# Designing a minibinder for a DUF4810 domain-containing protein

The target is a DUF4810 domain-containing protein from Gallibacterium anatis.

Target sequence: MRNTKQIIIAMMGLLIVACSSNQNMYQWGGGAYASSVYTALTDESNPQEELKKLEEIVQNPEGKKIPPGLYAHMGLLYAKVGDTEKAFGFYQKEVELYPESRQFIEFISNK

Starting binder: SDEAQENLLALLPVFRLVKIMKKEANPESLKKYNKIEKKIDKAAKKGLKGELSAKELEKLVKKYSAEFIKIIEAQN

Structure prediction before any mutation:
Amino acid sequence: MRNTKQIIIAMMGLLIVACSSNQNMYQWGGGAYASSVYTALTDESNPQEELKKLEEIVQNPEGKKIPPGLYAHMGLLYAKVGDTEKAFGFYQKEVELYPESRQFIEFISNK
Amino acid sequence: SDEAQENLLALLPVFRLVKIMKKEANPESLKKYNKIEKKIDKAAKKGLKGELSAKELEKLVKKYSAEFIKIIEAQN
């Protein structure tokens, strides 16, 4: 496998830069986005229930921007329920909005 | 706060990448990945409960990112 190590180190560099940003303009869903990601990572989620909550956030962001990674996470949830067309659509939305995330999405969506 | 949520959402990709790297880890590296994974899980739980400030979360993201990179580099 070509240098998974180097790809991961590059992604970590991007995460450190993002952590330094002042991003109070984003719609974080009052904790719903972070909670949904955590439960997916611990295999404790109901993807259909999580998708319902997250769809409400993206449909009504209350004048705030969609945060980095939210569309990608929704894509991963749709993949879990077997809706590959919506999964792909959300990955594309993420890359359109945040082109810098393309490599990360390709990496996590392949595994 | 929004800043705390942003920093919490920066921590969770590290959590995901540790889980991915565990699948390919040799036995020695696996011990190290398990240890950092538990630390990140504990921090994520606290962040979800609102028990960590934005500054505390930022510090933890930087700390665990650096620790994770060290484990990756030592593996090869």

All structures and effects on binding here are computed, not measured, and may be mistaken.

## Helix 3 and the target's N-terminal helix

Problem 1. What happens when the binder's Ile69, in helix 3, changes to Thr?

Solution. The variant scores below the starting design, which remains the working design. Ile69 packs against the target's Met12, whereas the Thr variant cannot be placed reliably. A smaller, more polar side chain probably makes a poorer partner for methionine.

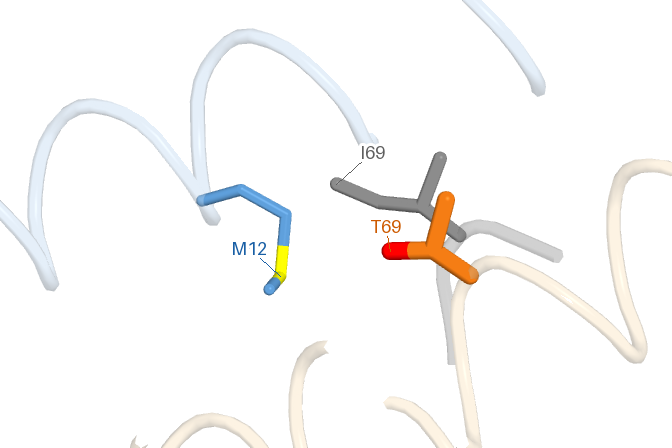
Ile69 to Thr beside the target's Met12, with the old side chain gray, the new one orange and target residues blue. In every panel, a dashed line is a polar contact in that particular model; a bond that most other predictions lack is treated as absent in the text.

Problem 2. How does Phe68 to Ile, one position earlier, fare?

Solution. It scores far below the working design and is dropped. Phe68 rests on the target's Ile8 and Met12; with Ile, the binding position becomes uncertain. Both are hydrophobic, so the ring's size or shape may matter, at the interface or within the binder's fold.

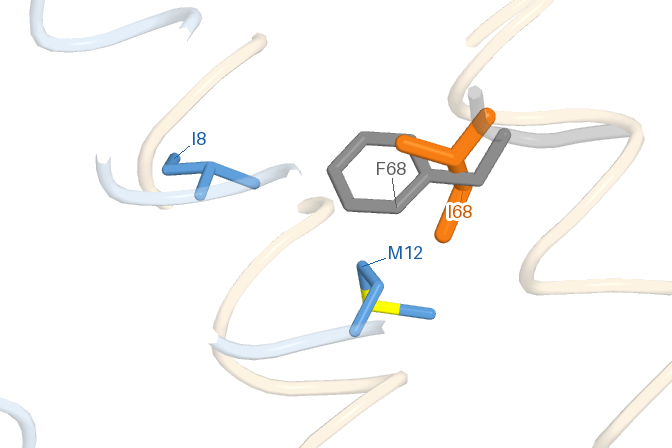
Phe68 to Ile, laid onto the earlier pose, with the target's Ile8 and Met12.

## Helix 1 and its neighbouring surfaces

Problem 3. What follows from combining Glu6 to Gln, Leu12 to Glu and Leu48 to Asn?

Solution. This round ends far below the working design, and the set is discarded. Glu6 touches the target's Gln23 and Trp28, while both leucines cover its Ala34 and Tyr38. The variant has no dependable pose. Polar groups on that largely nonpolar patch could be costly, though no substitution is isolated.

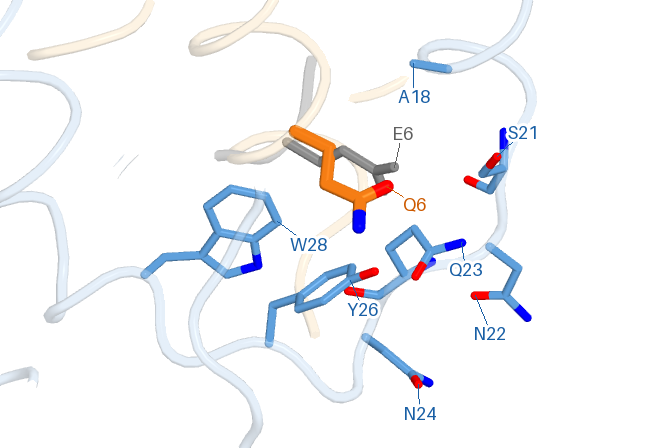
Glu6 to Gln, laid onto the earlier pose, near the target's Gln23, Tyr26 and Trp28.

Problem 4. What about Glu6 to Lys, Leu17 to Phe and Leu48 to Glu?

Solution. These also score far below the working design and are rejected. Leu17 sits against the target's Ile8 and Phe107, but the variant's placement is too uncertain to read new contacts. Added bulk there, reversed charge at position 6 or a charge replacing Leu48 could each contribute.

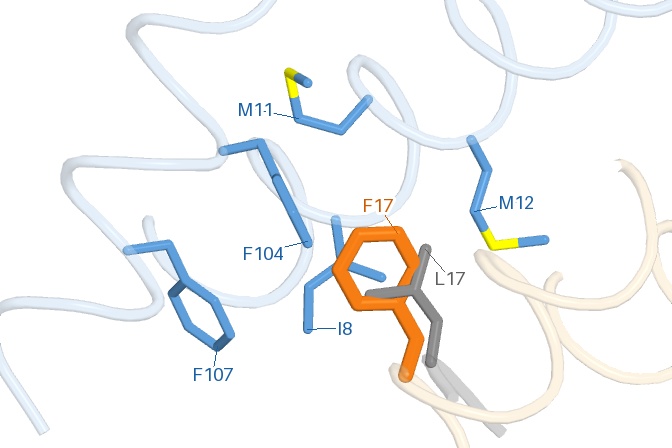
Leu17 to Phe among the target's Ile8, Met12, Phe104 and Phe107.

Problem 5. How does Asp41 to Glu, in helix 2, compare?

Solution. The working design stays, as the variant scores far below it. Asp41 hydrogen-bonds to the target's Tyr38, and with Glu no convincing complex emerges. The charge is unchanged, suggesting that the extra methylene misplaces the carboxylate.

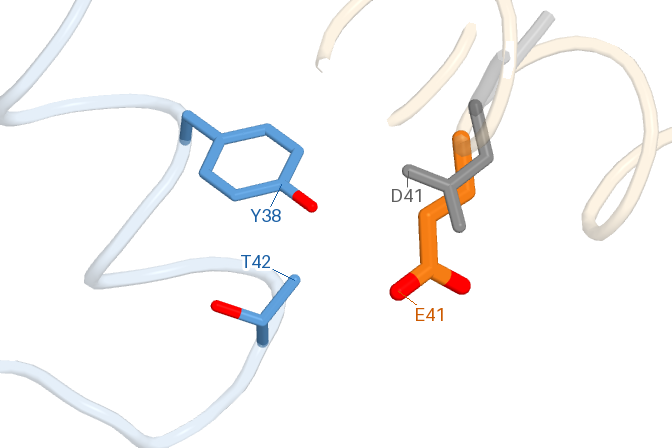
Asp41 to Glu beside the target's Tyr38 and Thr42.

Problem 6. What does Leu9 to Ile do in helix 1?

Solution. It scores above the working design and replaces it. Both isomers pack on the target's Trp28, Tyr33 and Ala34, while the binder's Leu12 loses touch with the target's Tyr38. Branching nearer the backbone may fit this aromatic surface better, but the contacts alone do not explain the gain.

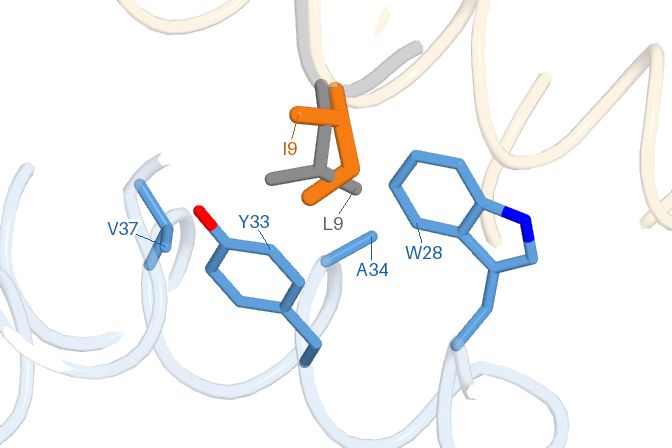
Leu9 to Ile with the target's Trp28, Tyr33, Ala34 and Val37.

Problem 7. Back in helix 3, what is the effect of Phe68 to Met?

Solution. The result falls far below the working design, so Phe stays. The ring lies against the target's Ile8 and Met12, while the Met variant has no reliable placement. Together with round 2, this suggests that a flexible or branched chain cannot replace a flat ring here.

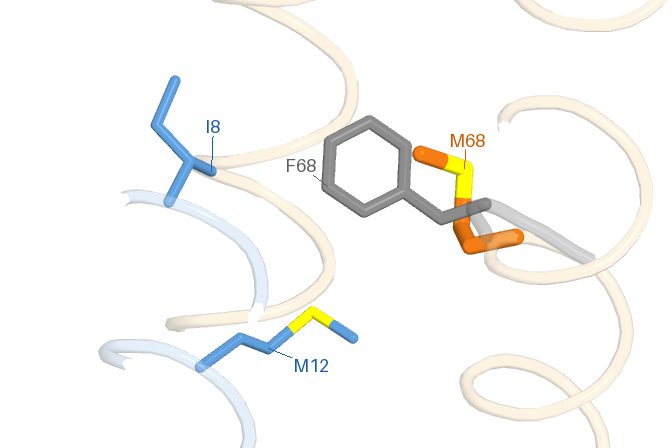
Phe68 to Met beside the target's Ile8 and Met12.

Problem 8. How do Glu6 to Met, Asn7 to Pro and Val14 to Ile perform together?

Solution. They score far above the working design, and all are carried forward. Met6 keeps glutamate's contacts with the target's Gln23 and Trp28 and adds its Tyr26 and Pro68. Pro7, like Asn, only grazes the target's Cys19, and Ile14, like Val, meets its Met12. Elsewhere, the binder's Glu58 and Lys62 reach the target's Cys19 and Ile16 respectively, although some other contacts fade. Methionine nestling among rings is a plausible benefit, but the credit belongs to the set.

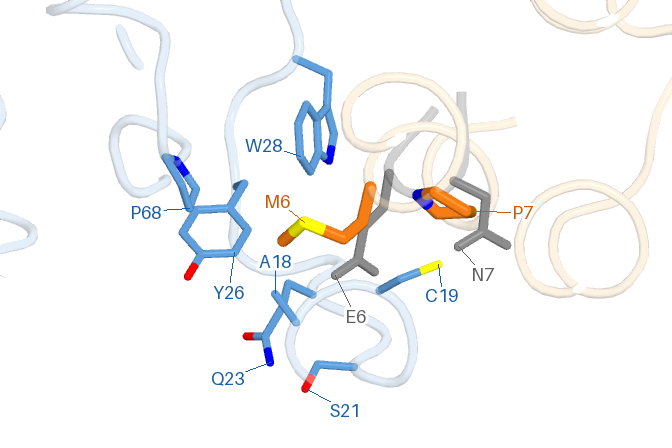
Glu6 to Met and Asn7 to Pro near the target's Cys19, Tyr26, Trp28 and Pro68.

Problem 9. Where does Pro13 to Gln, midway along helix 1, land?

Solution. Scoring above the working design, it takes over that role. Gln13 keeps proline's contacts with the target's Leu15 and Phe104. The binder's Met6, Ala10 and Leu12 now also reach the target's Ala18, Leu15 and Tyr38, respectively. Glutamine supplies a backbone NH that proline lacks, so a more regular helix may seat its neighbours better.

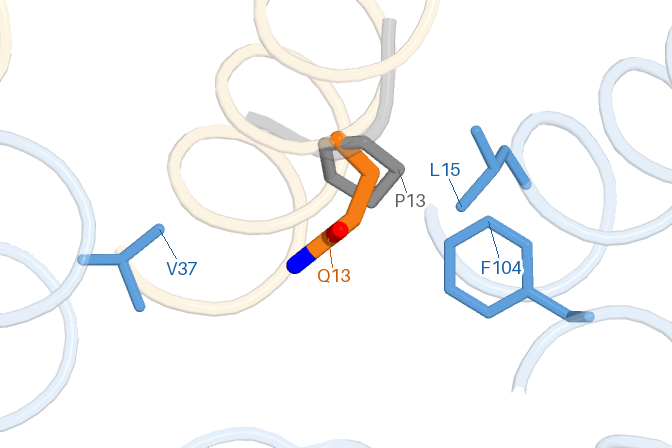
Pro13 to Gln with the target's Leu15, Val37 and Phe104.

## Along helices 1 and 3

Problem 10. What comes of Glu3 to Thr, Ala10 to Met and Glu58 to Gln?

Solution. The set scores level with the working design and is not adopted. Position 3 only brushes the target's Asn24 either way. Met10 adds the target's Cys19 to alanine's contact with Leu15. Gln58 hydrogen-bonds to the backbone of that Cys19, where Glu bonded to the target's Ser20. These rearrangements bring no net predicted benefit.

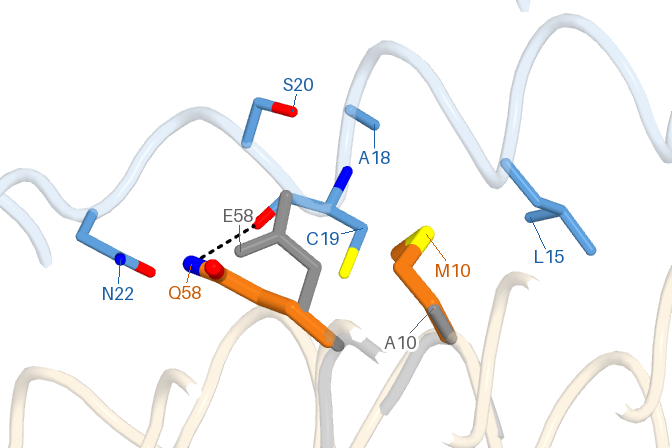
Glu58 to Gln and Ala10 to Met near the target's Leu15, Cys19 and Ser20.

Problem 11. What does reversing a charge with Lys23 to Glu do?

Solution. It scores about even, leaving the working design unchanged. Lys23 is scarcely in touch with the target's Lys111, and Glu makes no lasting contact. The opposite charges probably stay too far apart to matter.

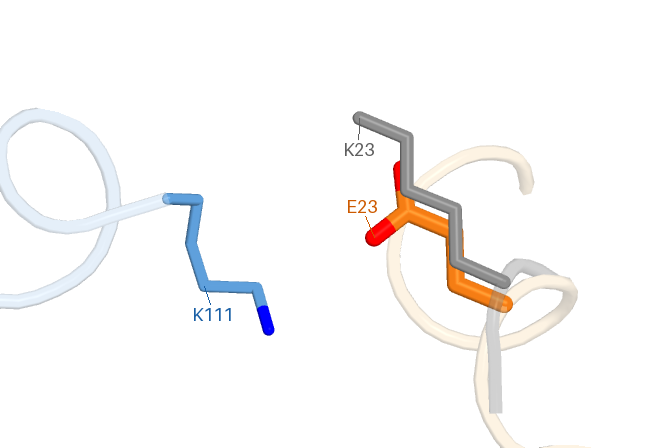
Lys23 to Glu with the target's Lys111.

Problem 12. How does Asp2 to Glu, at the start of helix 1, fare?

Solution. The two designs score alike, and Asp stays. Either acid packs on the target's Trp28 and forms a salt bridge with its Lys64. Unlike Asp41, this acid tolerates lengthening, perhaps because its lysine partner is flexible.

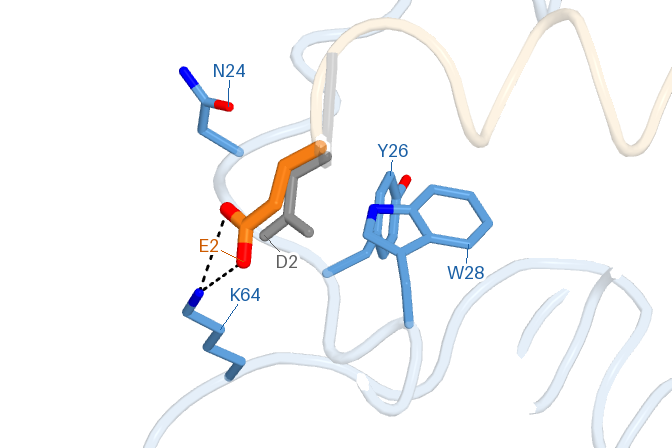
Asp2 to Glu near the target's Trp28 and Lys64.

Problem 13. What results from Asp2 to Arg, Pro7 to Phe and Leu48 to Ser?

Solution. The combination scores below the working design and is set aside. Arg2 touches the target's Gln23, Asn24 and Trp28, but puts positive charge near its Lys64, replacing the salt bridge. Phe7 loses proline's contact with the target's Cys19, and Ser48 hardly reaches its Ala34, Ser35 and Tyr38. The binder's Met6 also leaves the target's Tyr26 and Pro68. Any of these could outweigh a new salt bridge between the binder's Glu24 and the target's Lys111.

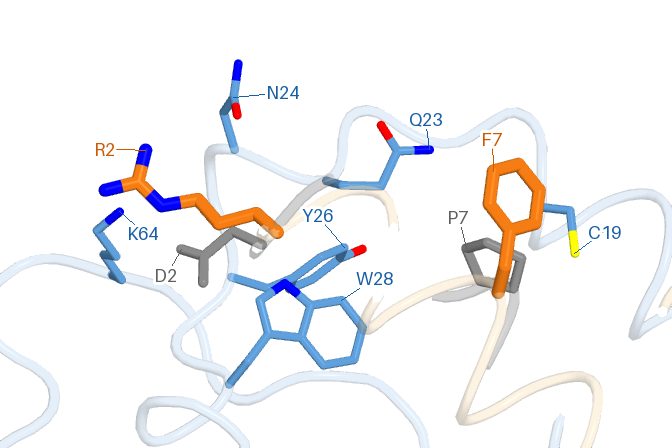
Asp2 to Arg and Pro7 to Phe near the target's Cys19, Trp28 and Lys64.

Problem 14. How do Gln5 to Val, Ile20 to Leu and Ile72 to Trp compare?

Solution. Together they score below the working design, so none is kept. Val5 still meets the target's Trp28, but Leu20 only skims its Phe107, where Ile packed on Phe107 and Lys111. Trp72 adds the target's Thr4 to Lys5 and Ile8, yet the binder's Ile14, Leu17 and Met21 lose contacts. The bulky indole may push the surfaces apart, though it is not tested alone.

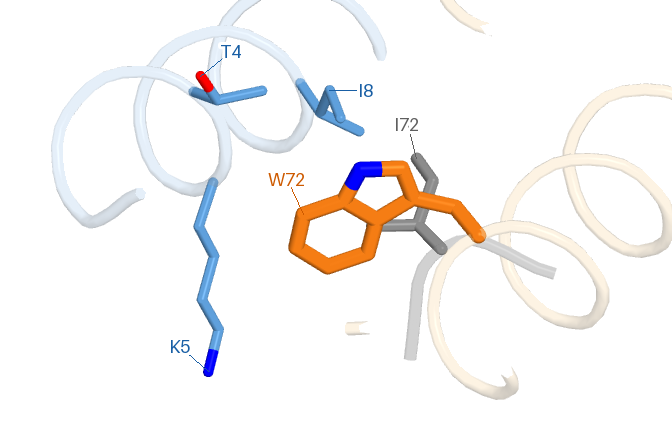
Ile72 to Trp with the target's Thr4, Lys5 and Ile8.

Problem 15. What does Asn76 to Asp do at the binder's C-terminus?

Solution. It scores on a par with the working design, which stands. Asp turns a glancing contact with the target's Lys5 into a salt bridge, while the binder's Glu58 loses its hydrogen bond to the target's Ser20. A charge pair at a chain end may gain little in competition with water.

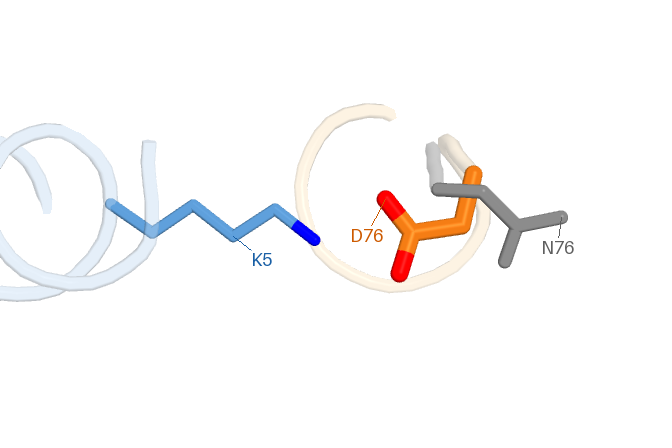
Asn76 to Asp beside the target's Lys5.

Problem 16. What is the effect of Met21 to Phe, late in helix 1?

Solution. Neither design scores clearly above the other, so Met remains. Phe keeps the contact with the target's Ile8 and trades its Thr4 for Phe107. This site seems to accept either hydrophobic shape.

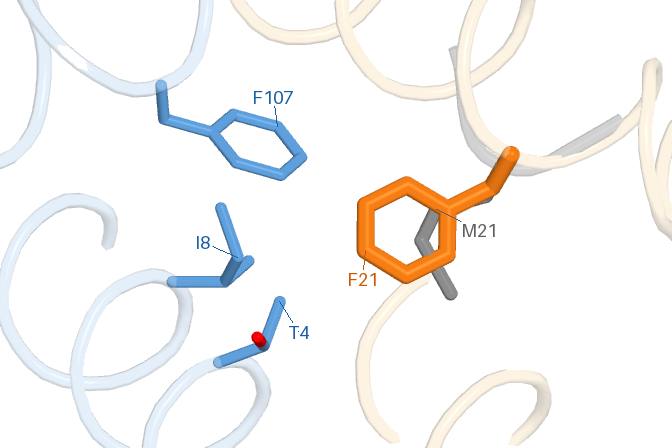
Met21 to Phe among the target's Thr4, Ile8 and Phe107.

Problem 17. What happens with Leu60 to Ala in helix 3?

Solution. The variant scores much like the working design and is not retained. Neither side chain has a steady partner on the target, which probably explains the tolerance.

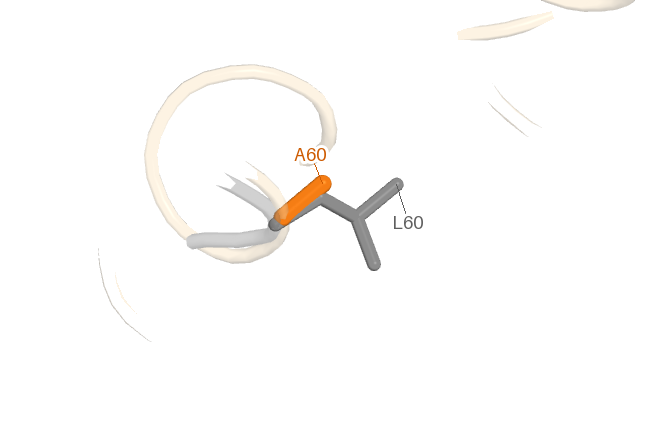
Leu60 to Ala, with no target residue close enough to draw.

Problem 18. How does Glu58 to Gln behave on its own?

Solution. It scores level, and the working design keeps Glu. Glu58 packs on the target's Cys19 and hydrogen-bonds to its Ser20, whereas Gln here holds neither contact. Those interactions therefore appear dispensable.

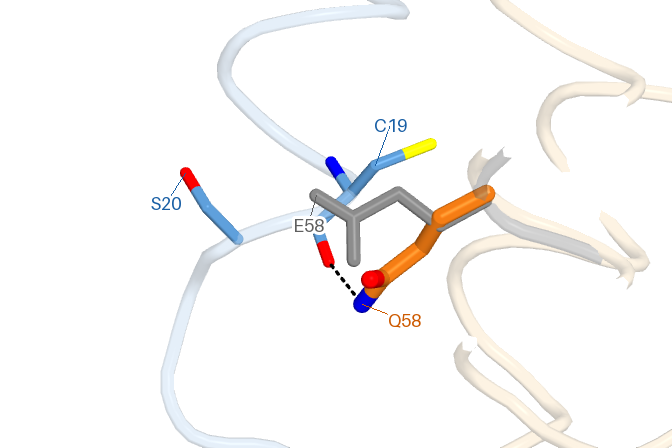
Glu58 to Gln near the target's Cys19 and Ser20.

Problem 19. What follows from Asp2 to Glu, Glu58 to Tyr and Phe68 to Tyr?

Solution. The set scores about the same as the working design and is not carried forward. Glu2 preserves the salt bridge to the target's Lys64, and Tyr58 leaves its Cys19 and Ser20 to graze Gln23. Tyr68 loses steady contact with the target's Ile8 and Met12. Since Ile and Met at position 68 fare so poorly, the ring may matter more for supporting the binder's fold than for touching the target, though these variants have different backgrounds.

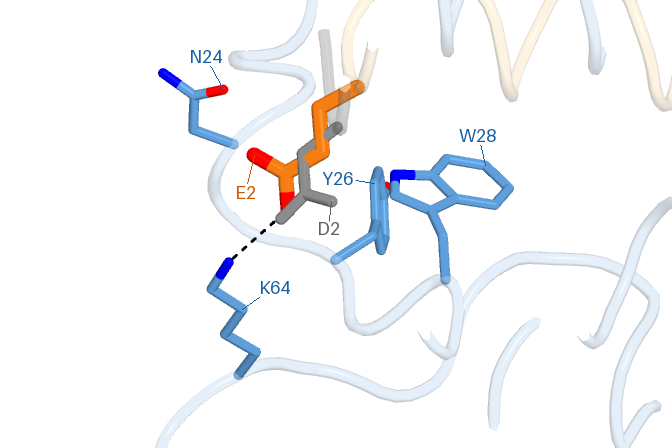
Asp2 to Glu with the target's Asn24, Tyr26, Trp28 and Lys64.

## What this target wants from a binder

The best design comes from round 9 and carries Glu6 to Met, Asn7 to Pro, Leu9 to Ile, Pro13 to Gln and Val14 to Ile. It scores far above the start, with a confidently predicted interface.

Final binder: SDEAQMPLIALLQIFRLVKIMKKEANPESLKKYNKIEKKIDKAAKKGLKGELSAKELEKLVKKYSAEFIKIIEAQN

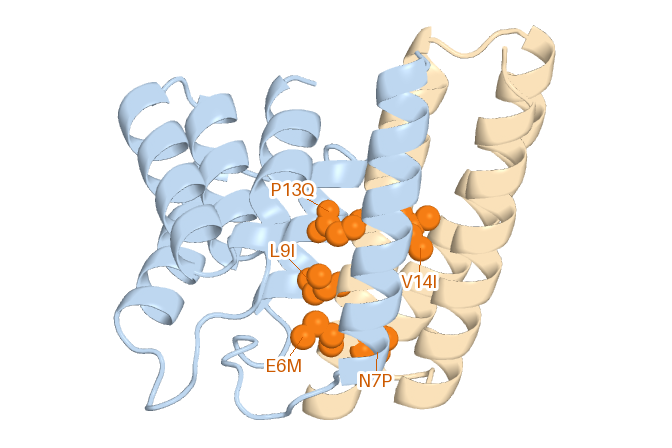
The final complex, with the target pale blue, the binder pale orange and side chains that differ from the start as orange spheres.

The predictions favor a largely hydrophobic helix 1 face: Met6 and Ile9 around the target's Trp28, Leu12 and Phe15 against its Tyr38, and Leu17 and Ile20 against its Phe107. Met6 arrives with Pro7 and Ile14, so their separate worth is unknown. At binder position 13, Gln is preferred to Pro.

In helix 2, the predictions favor the short Asp41 and nonpolar Leu48 beside the target's Tyr38. In helix 3, they favor an aromatic ring at 68 and Ile69 against the target's Met12. An acid of either length suits binder position 2, while the substitutions tried at 21, 23, 58, 60 and 76 change little.

The predictions argue against Glu at 41, Ile or Met at 68 and Thr at 69. With less certainty, because these appear only in combinations, they also discourage polar replacements for Leu12 or Leu48, extra bulk at 17 or 72, and positive charge facing the target's Lys64.